The starting design is a nanobody that lies along a helix of its target, a SHOCT domain-containing protein from Clostridium. Every structure and binding outcome here is predicted by computation, and none has been measured.

Target sequence: MNKIELKIMFRTYIVEGENLIIKSEVGSITTINLKDVLGVTIREPRFLNAGYLHFTTHMNEHDKFNCGKIESDDIFSIALTKKYYPKAIELKAYIDNFKQKVIIENDISSMSIADELNKFKKLLDDGIINQDEFDKQKNKLLS

Starting nanobody: EVQLVESGGGLVQAGGSLRLSCVASGITISGSAMAWYRQPPGNERDWVATIFLGGTYYADSVKGRFTVSRDNAKNTLYLQMNSLEPEDTATYYCWDIGNMIWGQGTLVTVSS

Numbering runs sequentially along each chain, without an antibody scheme. The binder's W47 rests on target P86, while its CDR2 residues T50 and Y57 meet target I89. Farther along the helix, binder A33 touches target A93, and F52 spans target K92, A93 and D96. CDR3 covers target Y94 and the target's N-terminus. The framework adds polar contacts: Y37 hydrogen-bonds to target E90, and D60 and K63 form salt bridges with target K82 and E44, respectively.

Each variant is built from and compared with the parent, the best design so far.

The swap L53G, in CDR2, ranks lower than the starting design. Leucine leans on target Q100, whereas glycine makes no lasting contact. The lost packing, or a more flexible loop, may account for the drop.

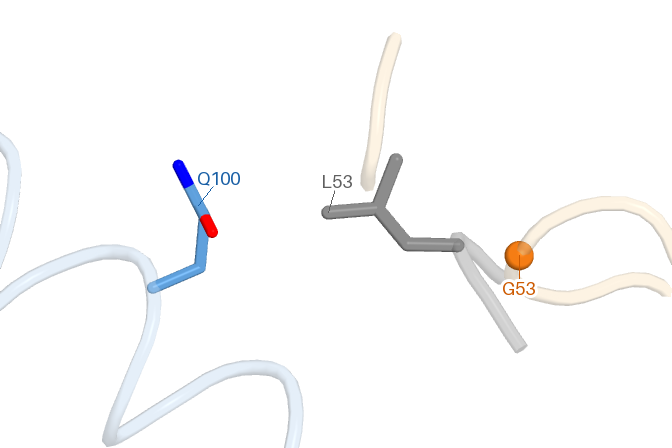
Binder swap L53G beside target Q100, with the old side chain gray, the new one orange and target residues blue. Here and below, any dashes link polar atoms that lie close in one sampled model; only those that persist from model to model count as bonds in the text.

Y57M, also in CDR2, is predicted to diminish binding sharply. The tyrosine lies against target I89, and with methionine the nanobody cannot be placed reliably. A flexible chain may be a poor substitute for the flat ring, though there is no dependable structure to show why.

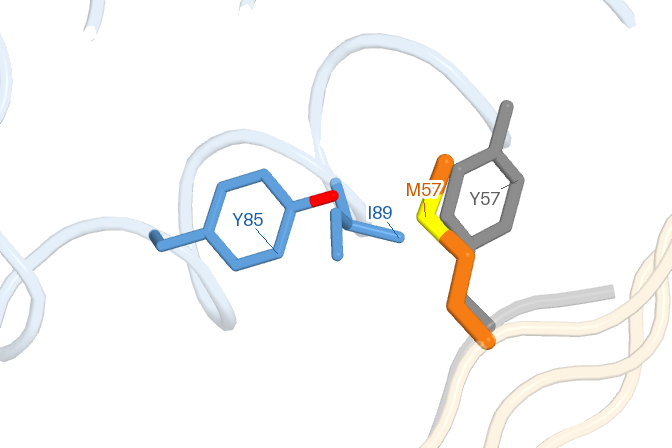
Binder swap Y57M with target Y85 and I89.

Pairing G31K in CDR1 with N99D in CDR3 gives a variant that ranks far lower. In the parent, these positions only graze target N97 and K101, respectively. With the new charges, no convincing binding arrangement emerges, and either swap or both could be responsible.

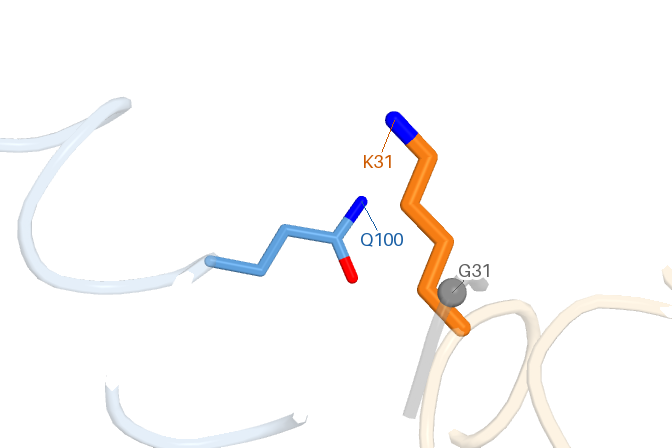
Binder swap G31K near target Q100.

F52Y with G98A leaves the ranking about level. Binder Y52 keeps target A93 and D96, gives up K92 and adds a hydrogen bond to D96. Binder A98, like the glycine, only brushes target Y94 and N97. Elsewhere, binder G31 gains a backbone hydrogen bond to target G127, and W47 and I97 gain packing, but L53 leaves target Q100. Gains and losses may cancel, and neither swap is kept.

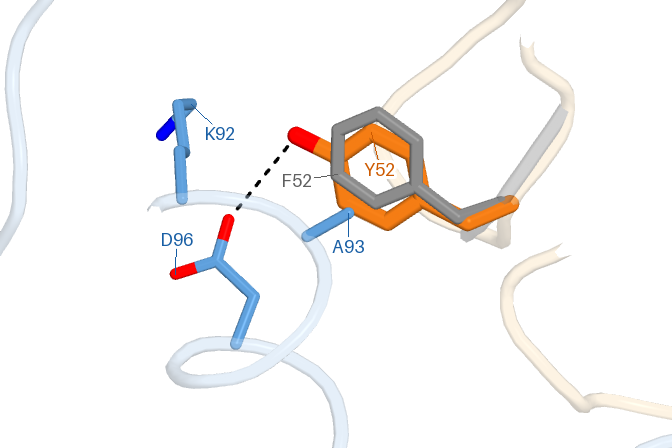
Binder swap F52Y with target K92, A93 and D96, the old binder overlaid on the new pose.

With Y57W, the design ranks lower. The larger ring keeps target I89 and reaches Y85, but binder F52 loses target K92 and binder L53 loses target Q100. Making room for tryptophan seems to disturb the rest of CDR2, so a local gain can carry a cost nearby.

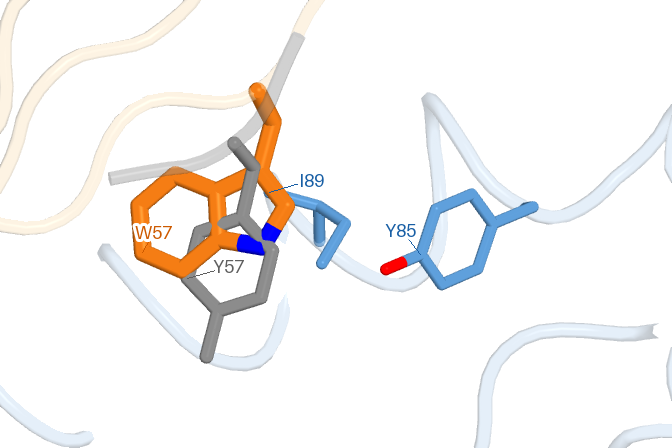
Binder swap Y57W with target Y85 and I89.

Together, the CDR2 swaps T50I and F52L are predicted to diminish binding greatly. The original threonine touches target I89, and the phenylalanine covers target K92, A93 and D96. The variant has no trustworthy placement. A hydroxyl and an aromatic ring disappear at once, so their effects cannot be separated.

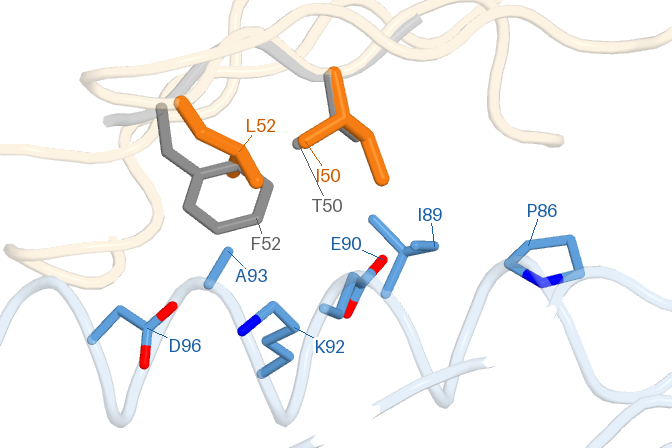
Binder swaps F52L and T50I, overlaid on the parent's pose, with target P86, I89, E90, K92, A93 and D96.

Shortening a CDR3 side chain through I97V ranks lower. Isoleucine sits against target Y94, and valine touches both Y94 and A93. The contacts alone do not explain the decline, although isoleucine's extra carbon may fill the space better.

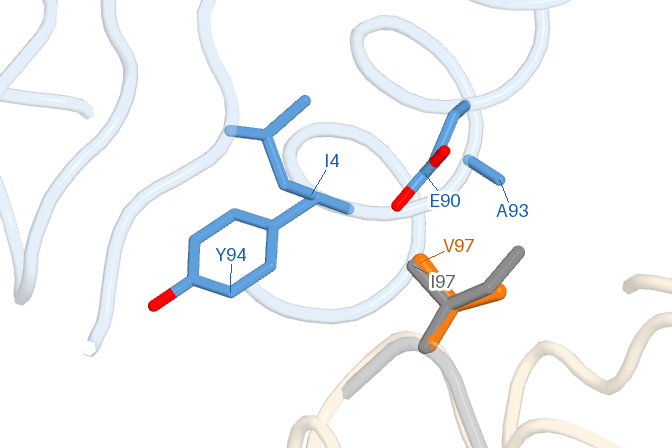
Binder swap I97V among target I4, E90, A93 and Y94.

The combination of G31L and G55D is predicted to boost binding. Where glycine only skims target N97, binder L31 reaches target I104, pairing aliphatic side chains near the end of the helix. Binder position 55 has no stable contact before or after. Meanwhile, binder F52 shifts from target K92 and A93 to N97 and Q100, keeping D96. The new hydrophobic contact is a plausible cause, but neither swap is tested alone. Both pass into the new parent.

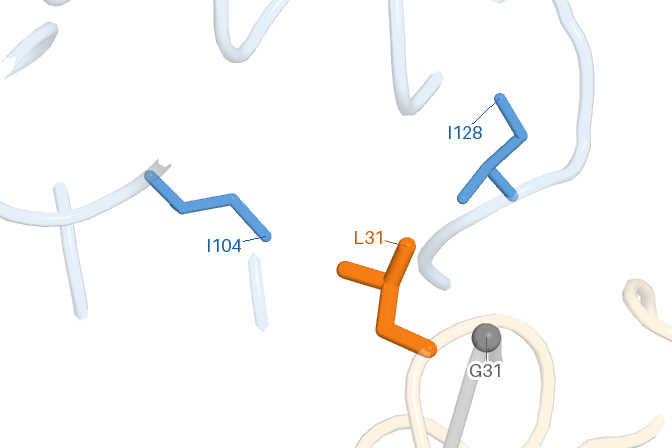
Binder swap G31L with target I104 and I128, the old binder overlaid on the new pose.

Against this parent, T28H with F52H ranks lower. In CDR1, T28 touches target I129, a contact histidine does not hold. Binder H52 retains target D96 and N97 but loses Q100, and binder A33 stops packing against target N97. The smaller, more polar ring may cover the helix less well, though position 28 could also contribute.

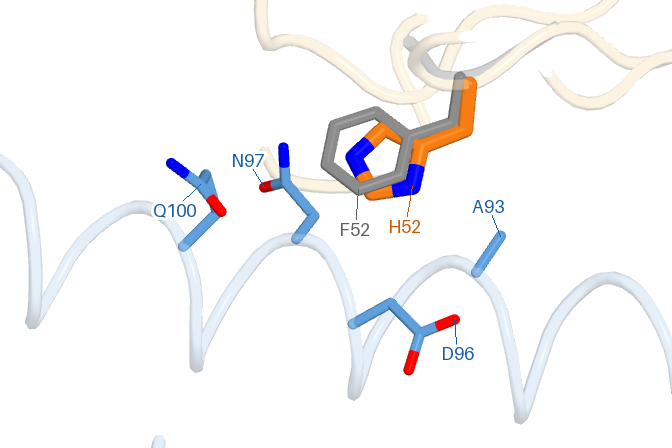
Binder swap F52H with target A93, D96, N97 and Q100.

T28I makes little difference to the ranking. Isoleucine also lets go of target I129, which suggests that this contact is dispensable and that F52H may be the costlier swap in the previous pair. The parent keeps T28.

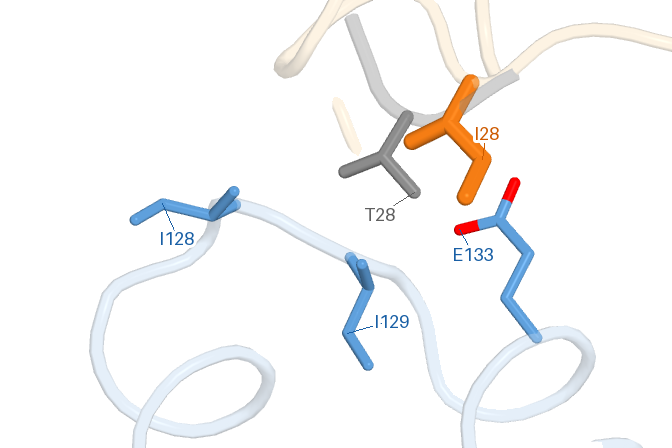
Binder swap T28I near target I128, I129 and E133.

The variant carrying T50V ranks far lower. Valine has nearly the shape of threonine and touches the same target residue, I89, so the contacts offer no explanation. Since the swap replaces a hydroxyl with a methyl, the hydroxyl may support the local structure or its hydration. That would also fit the earlier variant containing T50I.

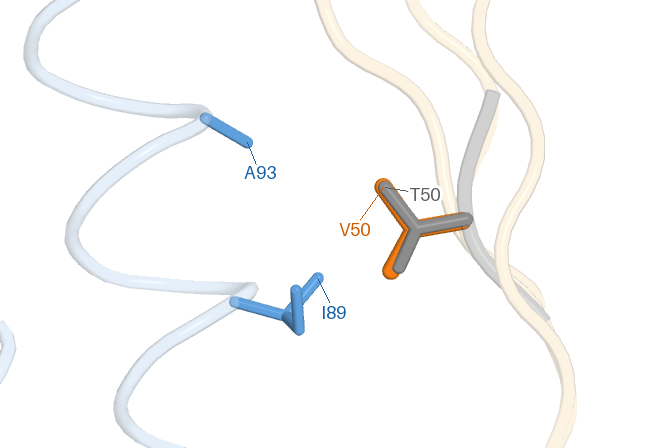
Binder swap T50V with target I89 and A93.

In CDR3, M100F is predicted to boost binding. Both side chains contact target N2, K3, I4 and Y94, where the N-terminal segment meets the helix. A rigid aromatic ring probably fits against I4 and Y94 better than flexible methionine does. Although binder I97 loses a contact with target A93, F100 joins L31 and D55 in the parent.

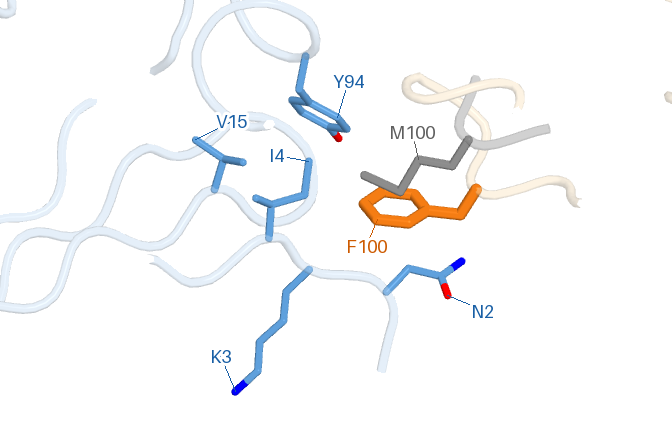
Binder swap M100F among target N2, K3, I4, V15 and Y94.

W95M, also in CDR3, ranks about the same as this parent. Tryptophan presses against target E90, while methionine scarcely reaches it. That packing appears to add little, and the swap is not carried forward.

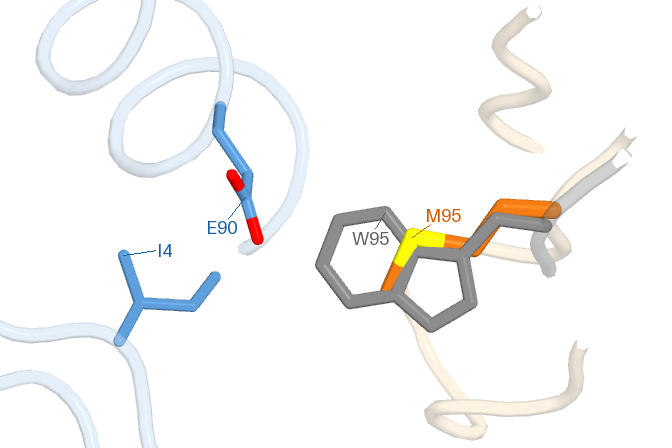
Binder swap W95M with target I4 and E90.

Making S32T and Y57G together is predicted to diminish binding. Binder position 32 stays at the fringe of target N97, while glycine at 57 gives up target I89. CDR1 gains packing against target I128 and a hydrogen bond to target E133, apparently without compensating. The missing ring is the likelier cause, given the other swaps at 57.

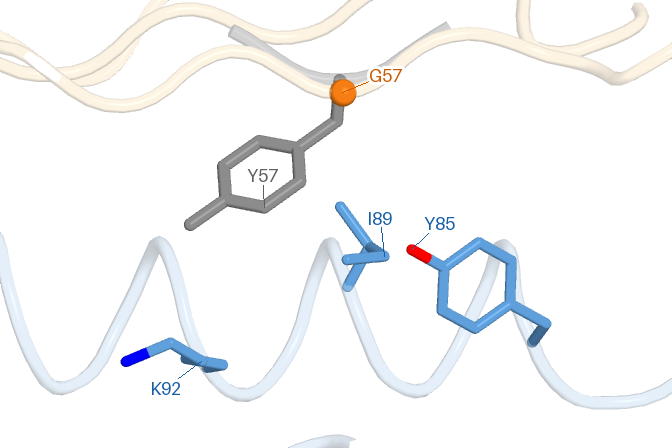
Binder swap Y57G with target Y85, I89 and K92.

Y57H combined with F100D ranks far lower. Binder H57 keeps target I89 and hydrogen-bonds to Y85, although binder W47 loses I89. Binder D100 abandons the patch that phenylalanine covers and only grazes target M1 and N2. A short, charged side chain probably suits the nonpolar surfaces of target I4 and Y94 poorly, but the histidine may share the blame.

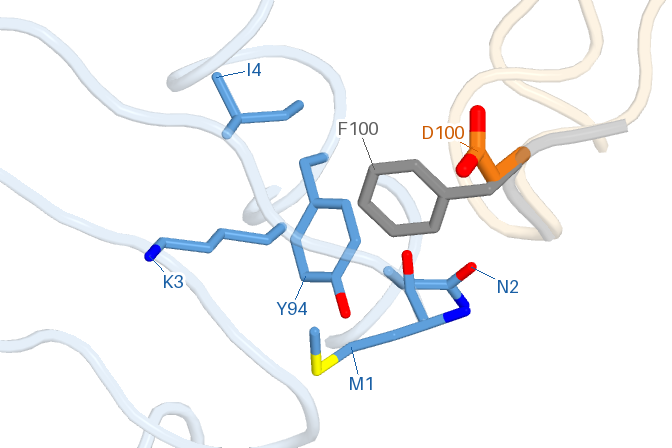
Binder swap F100D with target M1, N2, K3, I4 and Y94.

S32N leaves predicted binding essentially unchanged. Serine lightly touches target N97, and asparagine makes similarly faint contact with N97 and K101. Neighboring CDR1 residues gain packing against target I128 and I129 with no evident benefit, so the parent stays.

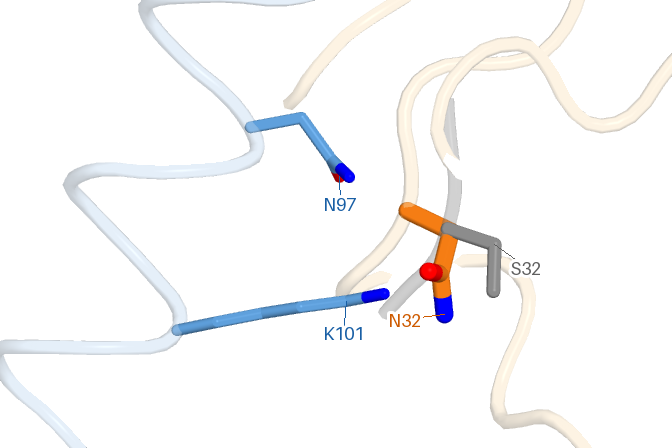
Binder swap S32N with target N97 and K101.

The best design overall carries G31L, G55D and M100F. It ranks far higher than the start, and its interface is predicted with confidence.

Final nanobody: EVQLVESGGGLVQAGGSLRLSCVASGITISLSAMAWYRQPPGNERDWVATIFLGDTYYADSVKGRFTVSRDNAKNTLYLQMNSLEPEDTATYYCWDIGNFIWGQGTLVTVSS

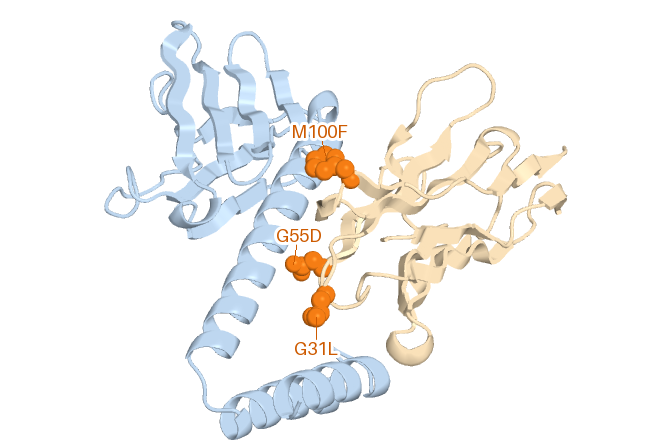
The whole final complex, with the target pale blue, the binder pale orange and side chains that differ from the start as orange spheres.

For this target, the predictions favor a binder that follows the helix from K82 to I104 and covers the neighboring N-terminal patch. They prefer phenylalanine at binder position 100, against target N2, K3, I4 and Y94, with isoleucine at 97 beside Y94. Leucine at 31, reaching target I104, is favored in company with binder D55. CDR2 does best with leucine at 53, phenylalanine or perhaps tyrosine at 52, and threonine at 50 and tyrosine at 57 against target I89.

The final model also has binder W47 against target Y85, P86 and I89, hydrogen bonds from binder Y37 to target E90 and from the A33 backbone to target N97, and the framework salt bridges, though no swap tests these positions. Binder positions 28, 32 and 95 each tolerate a substitution, and extra contacts around target I128 bring no clear reward. The predictions argue against removing the hydroxyl at binder position 50, shrinking 52, 53 or 97, or replacing Y57. Less certainly, since they appear only in paired swaps, lysine at 31 and aspartate at 99 or 100 are also disfavored.